Client: The site on ribosomal protein uL11 from Leptospira interrogans mixes charged side chains with greasy ones across helices, loops and a strand. How does an antibody Fv cover the hydrophobic parts while satisfying the polar groups beside them?

The target is: MAAKKVVKQIKLQVEAGKANPAPPVGPALGQAGLNIMEFCKQFNERSKAQIGLKLPVVITVFSDRSFTFITKSPPAALLVKKAIGLETGSATPHTHKVGKITRKQLEEIAKTKMEDLNANDIDAAVNIIAGTCRSMGVTVEA

The starting Fv is: VH: QVQLVQSGAEVKKPGASVKVSCKAFGYIFTWFAIHWVRQAPGQGLEWVGWIETNNGETNYAQKFQGRVTMTRDTSISTAYMELSRLRSDDTAVYYCARTSLSHPGLAIWGQGTMVTVSS VL: DIQMTQSPSSVSASVGDRVTIACRASESISINLNWYQQRPGKAPQLLIYAASHLQSGVPSRFSGSGSGTDFTLTINSLQPEDFATYYCQQDSGERYTFGGGTKLEIK

Co-folded model of the target and the binder:
């Protein structure tokens, strides 16, 4: 296998199945000389089973202007928003609450995120997600 | 904890249909696609298709087009695969499997359902 | 559909050995390649995704490499629990395909 040299990495968040040449994708990839439409085609094909999620993407750019990419699981805040149907967190989360999440929902999100968290047990993972809820103005129900 | 639990073994005659169920536990069912993969006795893995659990969109391997139907019931977190006009070479273990949030690799697998087609 | 060819179809090895398994795609799949382990009588388990990324919980003695059409799975310092069948699988196209499998047997 011939080794290509990595020139840089591009980190984006892109809605699953809905990559297109508009910002942030077009400017970021265009600036790097990458084939924007090829990225969008590949990303959309690989992410269509996850419609409704905004995915972190890490694009590795090589010296021959080819690229590869991987996707990562969404940040906890986006998972909380999706679970409770919230579009936006609170600008003043300690004084303006924007939603409620059950302990059961928190546990399900935490189990899902344990694949990507450095937490070794479910209680630690739940505490991490609960902290995210507080920072975005979402109250935790019993 | 997180797991997929499949319906029990089936014995069918040629020409019949079979419907295998796959119930999800411990995670939010509609956040992940469910794939179906089969394995004939002593043989390798063969991809049958997938279903996007949120909207029900499906994609099937060419050899199963017209014979397979994948559905889901989000109220009970269950996916189904129905295979019609069964032949003896459909004898296999049928697995359901779940993707990851971060990649399409099949991270969680059910225990498998043996389907035997014999006259 | 994209054809996946594994070689060898079987390999005999001893505990402590290094084993390399090859997988070739009929067309470029970039890094869209997964590796699975299947022990006798068990469901498959994901080992490697995106050609080289270890799935959570997989021992570091497993590694994957390659891009385009040629990929390898390497097991360093083989352990008794590693005797199983290994499958590659592409997720680049609309329809996924598996390699034919490589059975790893104890010598």
């Amino acid at each position: 296998m011939a080794a290509k040299k990595v020139v840089k990495q591009i980190k984006l968040q892109v809605e699953a199945g809905k990559a297109n040449p508009a910002p942030p994708v077009g400017p970021a990839l265009g600036q790097a000389g990458l084939n924007i439409m090829e990225f969008c085609k590949q990303f959309n094909e690989r992410s269509k089973a996850q419609i409704g999620l905004k995915l972190p993407v890490v694009i590795t750019v090589f010296s021959d202007r080819s690229f590869t990419f991987i996707t990562k699981s969404p940040p906890a805040a986006l998972l909380v928003k999706k679970a409770i149907g919230l579009e936006t967190g609170s600008a003043t989360p300690h004084t303006h609450k924007v939603g409620k999440i059950t302990r059961k929902q928190l546990e399900e999100i935490a189990k899902t995120k344990m694949e990507d968290l450095n937490a070794n047990d479910i209680d630690a993972a739940v505490n991490i997600i609960a902290g995210t809820c507080r920072s975005m103005g979402v109250t935790v129900e019993a | 904890q997180v797991q997929l639990v499949q319906s029990g073994a089936e014995v069918k005659k040629p020409g019949a249909s079979v419907k295998v169920s796959c119930k999800a536990f411990g995670y939010i069912f509609t956040w992940f696609a469910i794939h179906w993969v089969r394995q004939a006795p002593g043989q390798g893995l063969e991809w049958v298709g997938w279903i996007e659990t949120n909207n029900g969109e499906t994609n099937y391997a060419q050899k199963f087009q017209g014979r397979v139907t994948m559905t889901r019931d989000t109220s009970i977190s269950t996916a189904y695969m129905e295979l019609s006009r069964l032949r003896s070479d459909d004898t296999a273990v049928y697995y359901c499997a779940r993707t990851s949030l971060s990649h399409p690799g099949l991270a969680i697998w059910g225990q498998g359902t043996m389907v035997t087609v014999s006259s | 559909d994209i054809q996946m060819t594994q070689s060898p179809s079987s390999v005999s090895a001893s505990v402590g050995d290094r084993v390399t398994i090859a997988c070739r795609a009929s067309e470029s799949i970039s890094i869209n390649l997964n590796w699975y382990q299947q022990r006798p009588g068990k469901a498959p388990q994901l080992l490697i995704y995106a050609a080289s990324h270890l799935q959570s919980g997989v021992p570091s003695r497993f590694s994957g490499s390659g891009s385009g059409t040629d990929f390898t799975l390497t097991i360093n310092s083989l352990q008794p629990e590693d005797f199983a069948t290994y499958y590659c699988q592409q997720d680049s196209g609309e329809r996924y395909t598996f390699g034919g499998g490589t059975k790893l047997e104890i010598k």

Consultant: We can compare each mutant with the best design so far, numbering residues sequentially along each chain. All the structures and binding outcomes are computed predictions, not measurements.

Client: True or false: heavy serine 102 to threonine, with heavy proline 104 to asparagine, is predicted to cost binding.

Consultant: True, so we keep the start. Heavy Ser102 hydrogen-bonds through backbone to target Thr71 and lies against Lys72 and Ser73, while heavy Pro104 grazes target Arg46. The mutant has no reliable pose, and either substitution could be responsible.

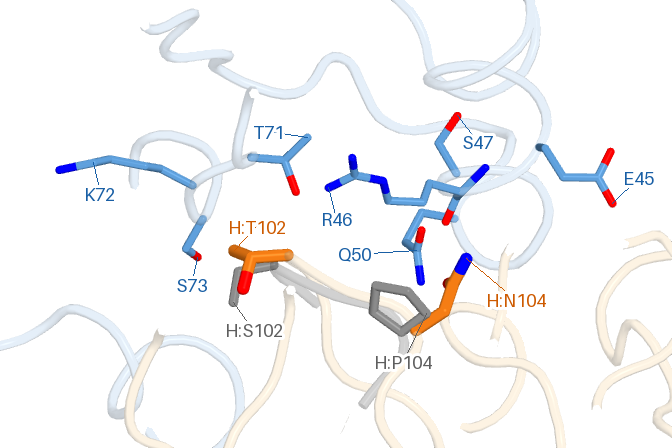
Heavy serine 102 to threonine and proline 104 to asparagine near target Arg46, Thr71 and Ser73, with old side chains gray, new ones orange and the target blue. Only one of the repeated predictions is pictured each time, with dashes for its possible hydrogen bonds; the description keeps to bonds found in a majority of the models.

Client: Does heavy isoleucine 28 to phenylalanine, with heavy asparagine 54 to aspartate, leave less predicted affinity?

Consultant: No, it gives more, and both carry forward. Heavy Ile28 meets only target Glu108, whereas the ring also reaches Ala83, Gln105 and Ile109. Heavy position 54 makes no steady contact either way, so broader packing is the likely reason, though this pair cannot prove it.

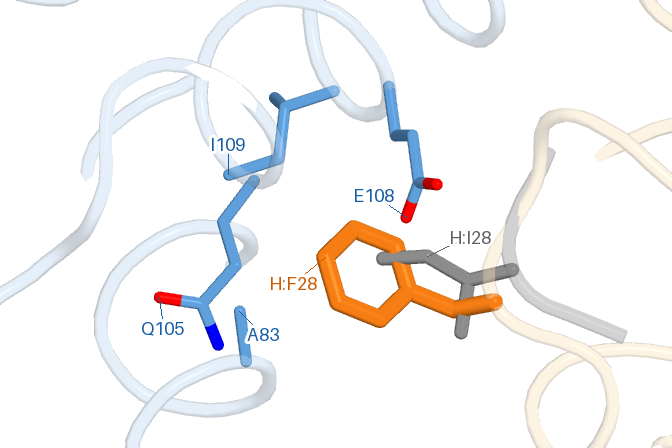
Heavy isoleucine 28 to phenylalanine near target Ala83, Gln105, Glu108 and Ile109.

Client: What is predicted for heavy glutamate 52 to tryptophan with heavy histidine 103 to asparagine?

Consultant: Unchanged. Heavy position 52 trades target Ile51 for Ala49, and heavy position 103 still only brushes the target. Neither substitution is kept.

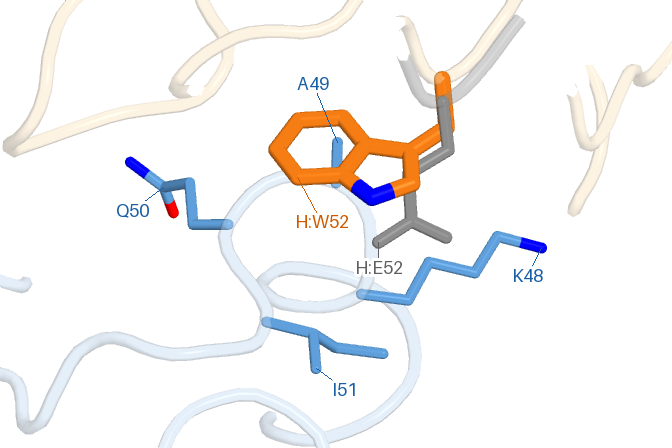
Heavy glutamate 52 to tryptophan near target Ala49 and Ile51.

Client: True or false: heavy serine 102 to asparagine, with light alanine 50 to leucine, weakens modelled binding.

Consultant: True, severely, and both are dropped. Heavy Ser102 fits against target Thr71 through Ser73 and here also hydrogen-bonds to Asp116; light Ala50 skims target Ile70. No convincing complex emerges, perhaps because one or both larger side chains lack room.

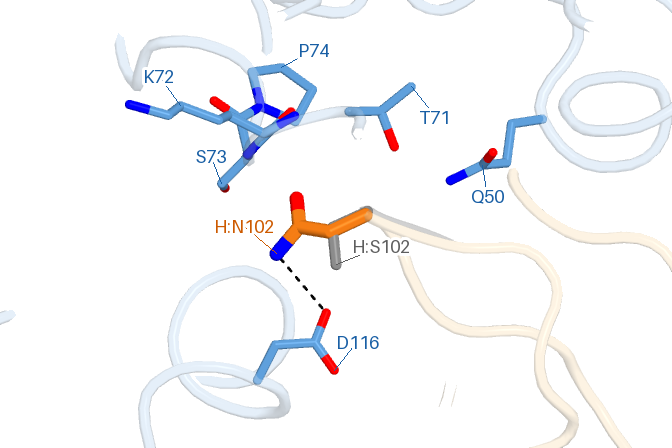
Heavy serine 102 to asparagine near target Thr71, Ser73 and Asp116.

Client: Does the light isoleucine 31 to serine mutant retain less predicted affinity?

Consultant: Yes, far less, so isoleucine stays. It rests on target Thr68 in the strand, and with serine the binding pose becomes uncertain. A small polar group probably cannot replace that packing.

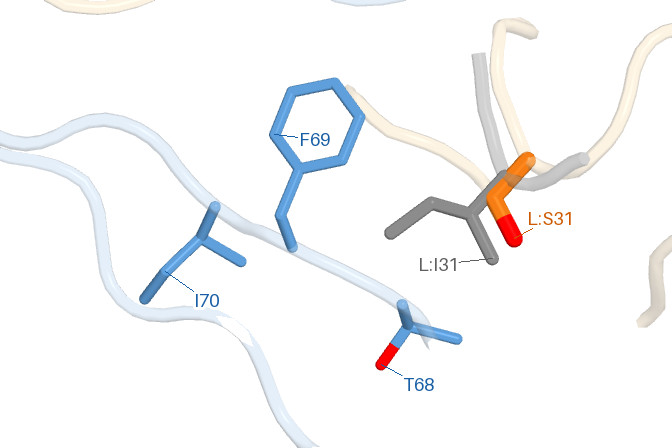
Light isoleucine 31 to serine near target Thr68, Phe69 and Ile70.

Client: Give me a verdict on the computed effect of heavy alanine 107 to leucine.

Consultant: Improvement. Alanine has no lasting contact, while the longer leucine reaches target Glu115. Light Gln55 also gains a hydrogen bond to that residue's backbone, and light Ser56 one to target Asn118, so some benefit may be indirect. Leucine carries forward.

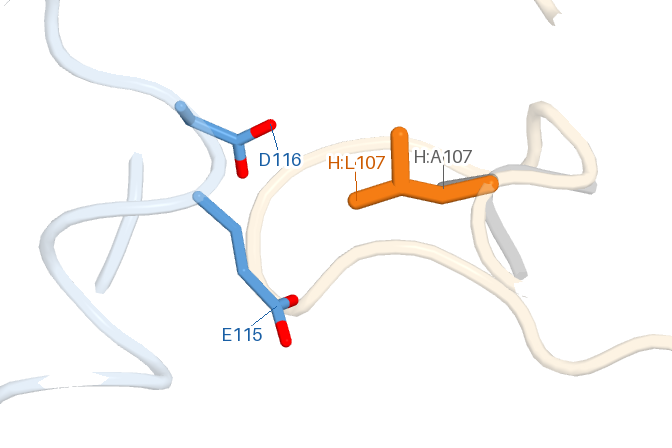
Heavy alanine 107 to leucine near target Glu115 and Asp116.

Client: True or false: heavy aspartate 54 to asparagine, with heavy leucine 107 to alanine, loses predicted binding.

Consultant: False; it is about the same, and the best design so far stands. Heavy position 107 and light Gln55 let go of target Glu115, but heavy Asn54 brushes target Ile51 and light Glu94 gains a backbone hydrogen bond to target Glu45. These shifts may offset each other, so leucine's advantage seems to depend on context.

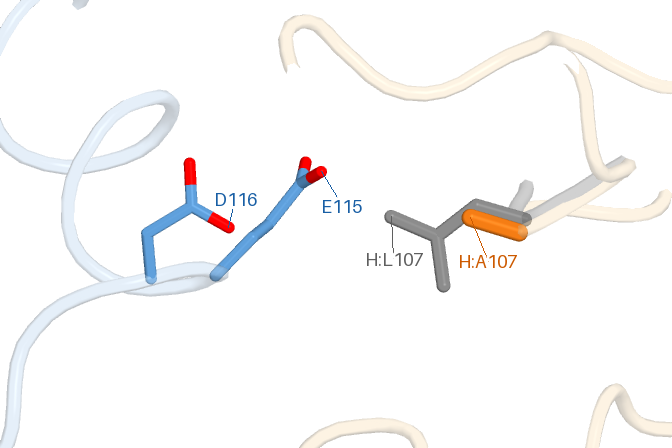
Heavy leucine 107 to alanine near target Glu115 and Asp116.

Client: Is less affinity expected from heavy phenylalanine 28 to isoleucine with heavy histidine 103 to asparagine?

Consultant: Yes, less, and neither is kept. Heavy Ile28 holds target Glu108 but gives up Ala83, Gln105 and Ile109. Heavy Asn103 gains a backbone hydrogen bond to target Gln50, apparently too little to compensate.

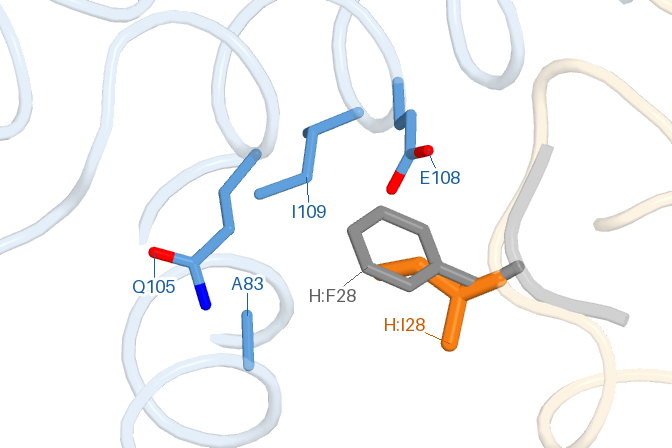
Heavy phenylalanine 28 to isoleucine near target Ala83, Gln105, Glu108 and Ile109.

Client: What verdict sums up the prediction for heavy proline 104 to glycine with light serine 56 to histidine?

Consultant: Decline. Heavy Gly104 loses proline's faint contact with target Arg46. Light His56 keeps the hydrogen bond to target Leu117's backbone, but bonds to Asn120 instead of Asn118. Glycine may loosen its loop, where heavy Ser100 loses a hydrogen bond to target Asp116, but neither substitution is isolated. Both are dropped.

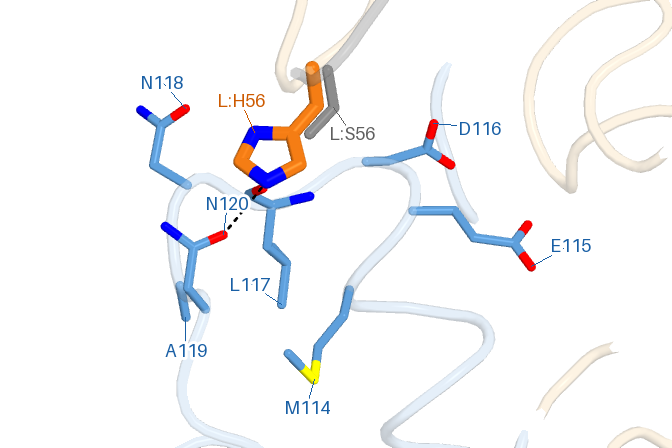
Light serine 56 to histidine near target Leu117, Asn118 and Asn120.

Client: True or false: heavy tryptophan 31 to glutamine reduces computed binding.

Consultant: True, greatly, so tryptophan stays. Its rings spread over target Leu79, Lys82, Ala83 and Ile109, while glutamine yields no dependable pose. A flexible amide presumably makes a poor cover for this largely hydrophobic patch.

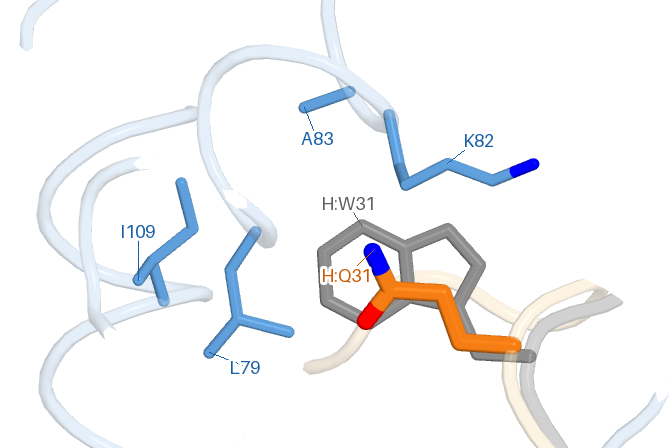
Heavy tryptophan 31 to glutamine near target Leu79, Lys82, Ala83 and Ile109.

Client: Does heavy serine 102 to arginine, with heavy leucine 107 to lysine, leave less modelled affinity?

Consultant: Yes, much less, and both are rejected. The original residues touch target Asp116 and Glu115 respectively, yet offering those acids positive charges produces no credible complex. Bulk at heavy position 102 may outweigh any attraction, though the lysine could also contribute.

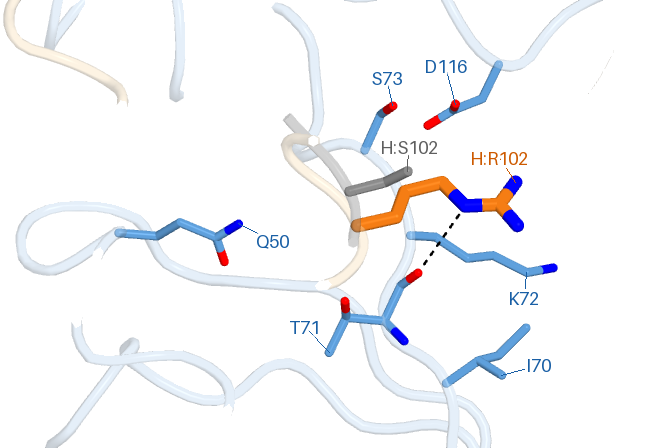
Heavy serine 102 to arginine near target Thr71, Lys72 and Asp116.

Client: What is expected of heavy glutamate 52 to tyrosine with light glutamate 94 to arginine?

Consultant: Improvement. Heavy Tyr52 settles against target Ala49 and Gln50, where glutamate made only glancing contacts. Light Arg94 gives up a salt bridge to target Lys48 but removes a like charge beside Glu45. Heavy Asp54 also gains a salt bridge to target Lys82. Packing and electrostatics may each help, and both substitutions carry forward.

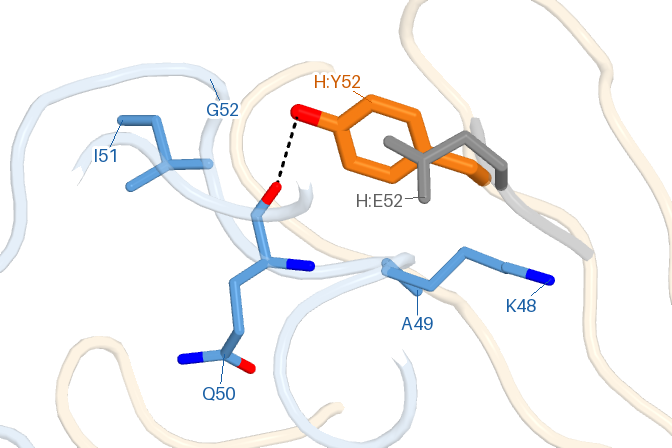
Heavy glutamate 52 to tyrosine near target Lys48, Ala49 and Gln50.

Client: True or false: light glutamine 55 to lysine, with light aspartate 91 to tryptophan, costs predicted binding.

Consultant: True, so neither stays. Light Gln55 hydrogen-bonds to target Asp116 and the backbone of Glu115, and lysine does neither. Light Trp91 meets target Arg46 more fully than aspartate, but that apparently cannot offset the losses, which include heavy Asp54's salt bridge.

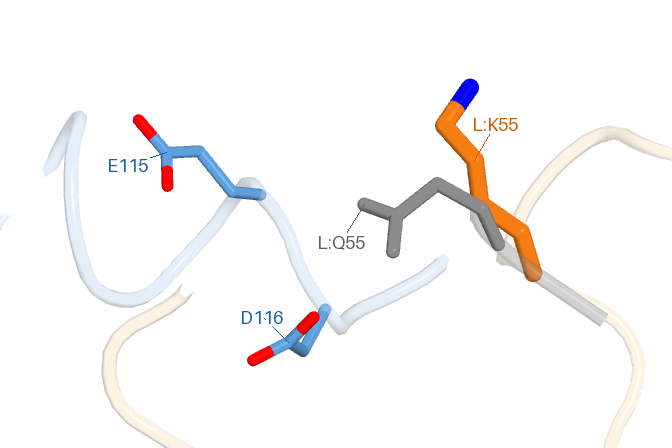
Light glutamine 55 to lysine near target Glu115 and Asp116.

Client: Does heavy tyrosine 52 to lysine, with light isoleucine 31 to serine, retain less computed affinity?

Consultant: Yes, and both are discarded. Heavy Lys52 keeps target Ala49 and hydrogen-bonds to Lys48's backbone, but loses Gln50. Light Ser31 leaves target Thr68 and merely grazes Arg46. A pose survives this time, but the serine's earlier cost means we cannot pin the decline on lysine.

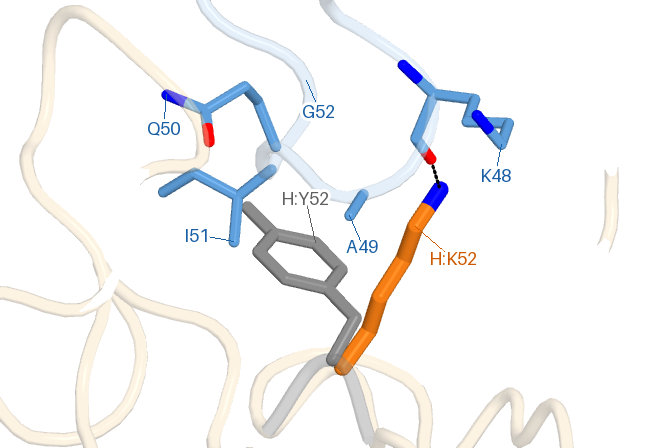
Heavy tyrosine 52 to lysine near target Lys48, Ala49 and Gln50.

Client: Describe the predicted effect of heavy tryptophan 31 to phenylalanine with light serine 56 to histidine.

Consultant: Decline. Heavy Phe31 still covers target Leu79, Lys82 and Ala83 but misses Ile51 and Ile109. Light His56 keeps serine's bond to target Leu117 and adds packing from Glu115 to Asn118. The smaller ring is a plausible cause, although both mutants carrying this histidine fare worse. Neither substitution is kept.

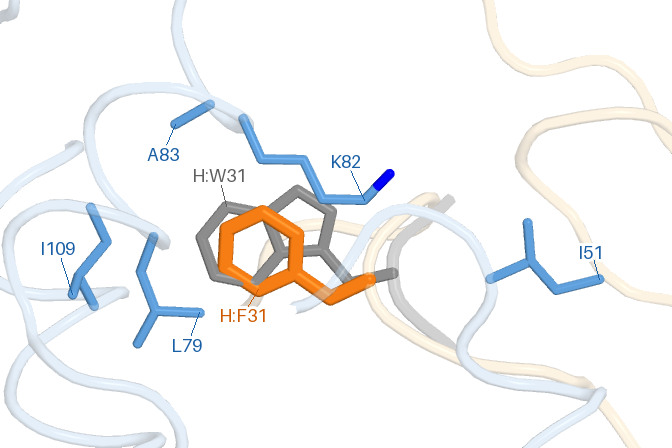
Heavy tryptophan 31 to phenylalanine near target Ile51, Leu79 and Ile109.

Client: True or false: heavy phenylalanine 28 to isoleucine alone lowers predicted binding.

Consultant: True, so phenylalanine stays. Its packing against target Ala83, Gln105, Glu108 and Ile109 dwindles to faint touches, and heavy Asp54 loses its salt bridge. This isolates the ring's benefit, which probably comes from its reach across the helical surface.

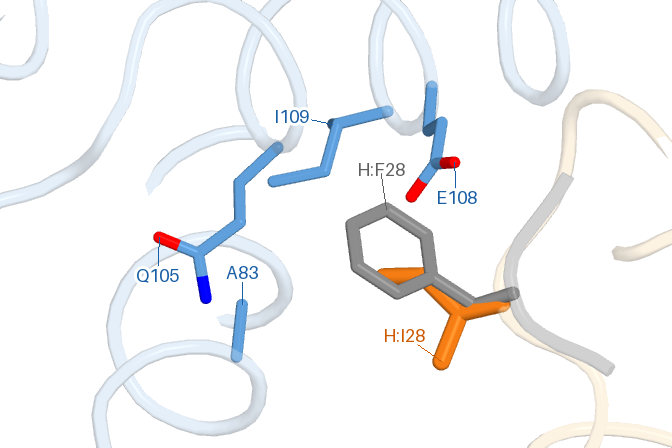
Heavy phenylalanine 28 to isoleucine near target Ala83, Gln105, Glu108 and Ile109.

Client: Which design is best overall?

Consultant: The one combining heavy Phe28, Tyr52, Asp54 and Leu107 with light Arg94. It is predicted to bind far better than the start, with a confidently modelled interface.

Its sequence is: VH: QVQLVQSGAEVKKPGASVKVSCKAFGYFFTWFAIHWVRQAPGQGLEWVGWIYTDNGETNYAQKFQGRVTMTRDTSISTAYMELSRLRSDDTAVYYCARTSLSHPGLLIWGQGTMVTVSS VL: DIQMTQSPSSVSASVGDRVTIACRASESISINLNWYQQRPGKAPQLLIYAASHLQSGVPSRFSGSGSGTDFTLTINSLQPEDFATYYCQQDSGRRYTFGGGTKLEIK

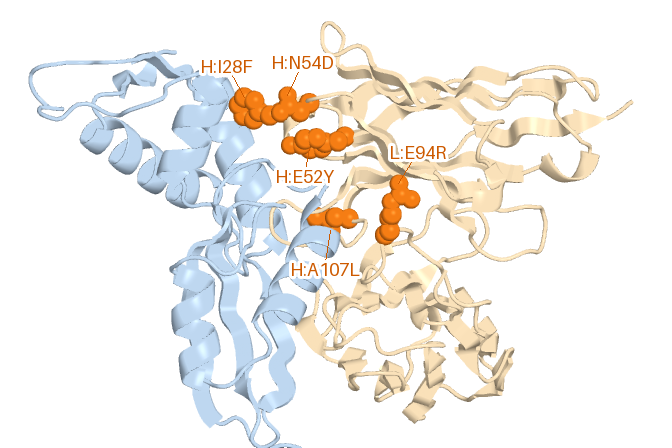
The whole final complex, with the target pale blue, the binder pale orange and side chains that differ from the start as orange spheres.

Client: What does this target want from a binder?

Consultant: The predictions favor large aromatics on its helical patch: phenylalanine at heavy 28 and tryptophan at heavy 31. Along the strand they favor hydrophobic isoleucine at light 31 and small serine at heavy 102, although that serine is never replaced alone. Heavy Leu101 packs broadly and heavy Arg98 pairs with target Glu115, but neither is varied.

Around these, the preferred design puts heavy Leu107 and the hydrogen-bonding light Gln55 against target Glu115. It also has heavy Tyr52 on the target's Ala49 loop and no acid at light 94 facing target Glu45, two features whose benefit is seen only together.

The predictions argue against trading either chain's position 31 for a smaller polar residue, enlarging heavy Ser102, or assuming that a positive charge will help just because a target acid is nearby.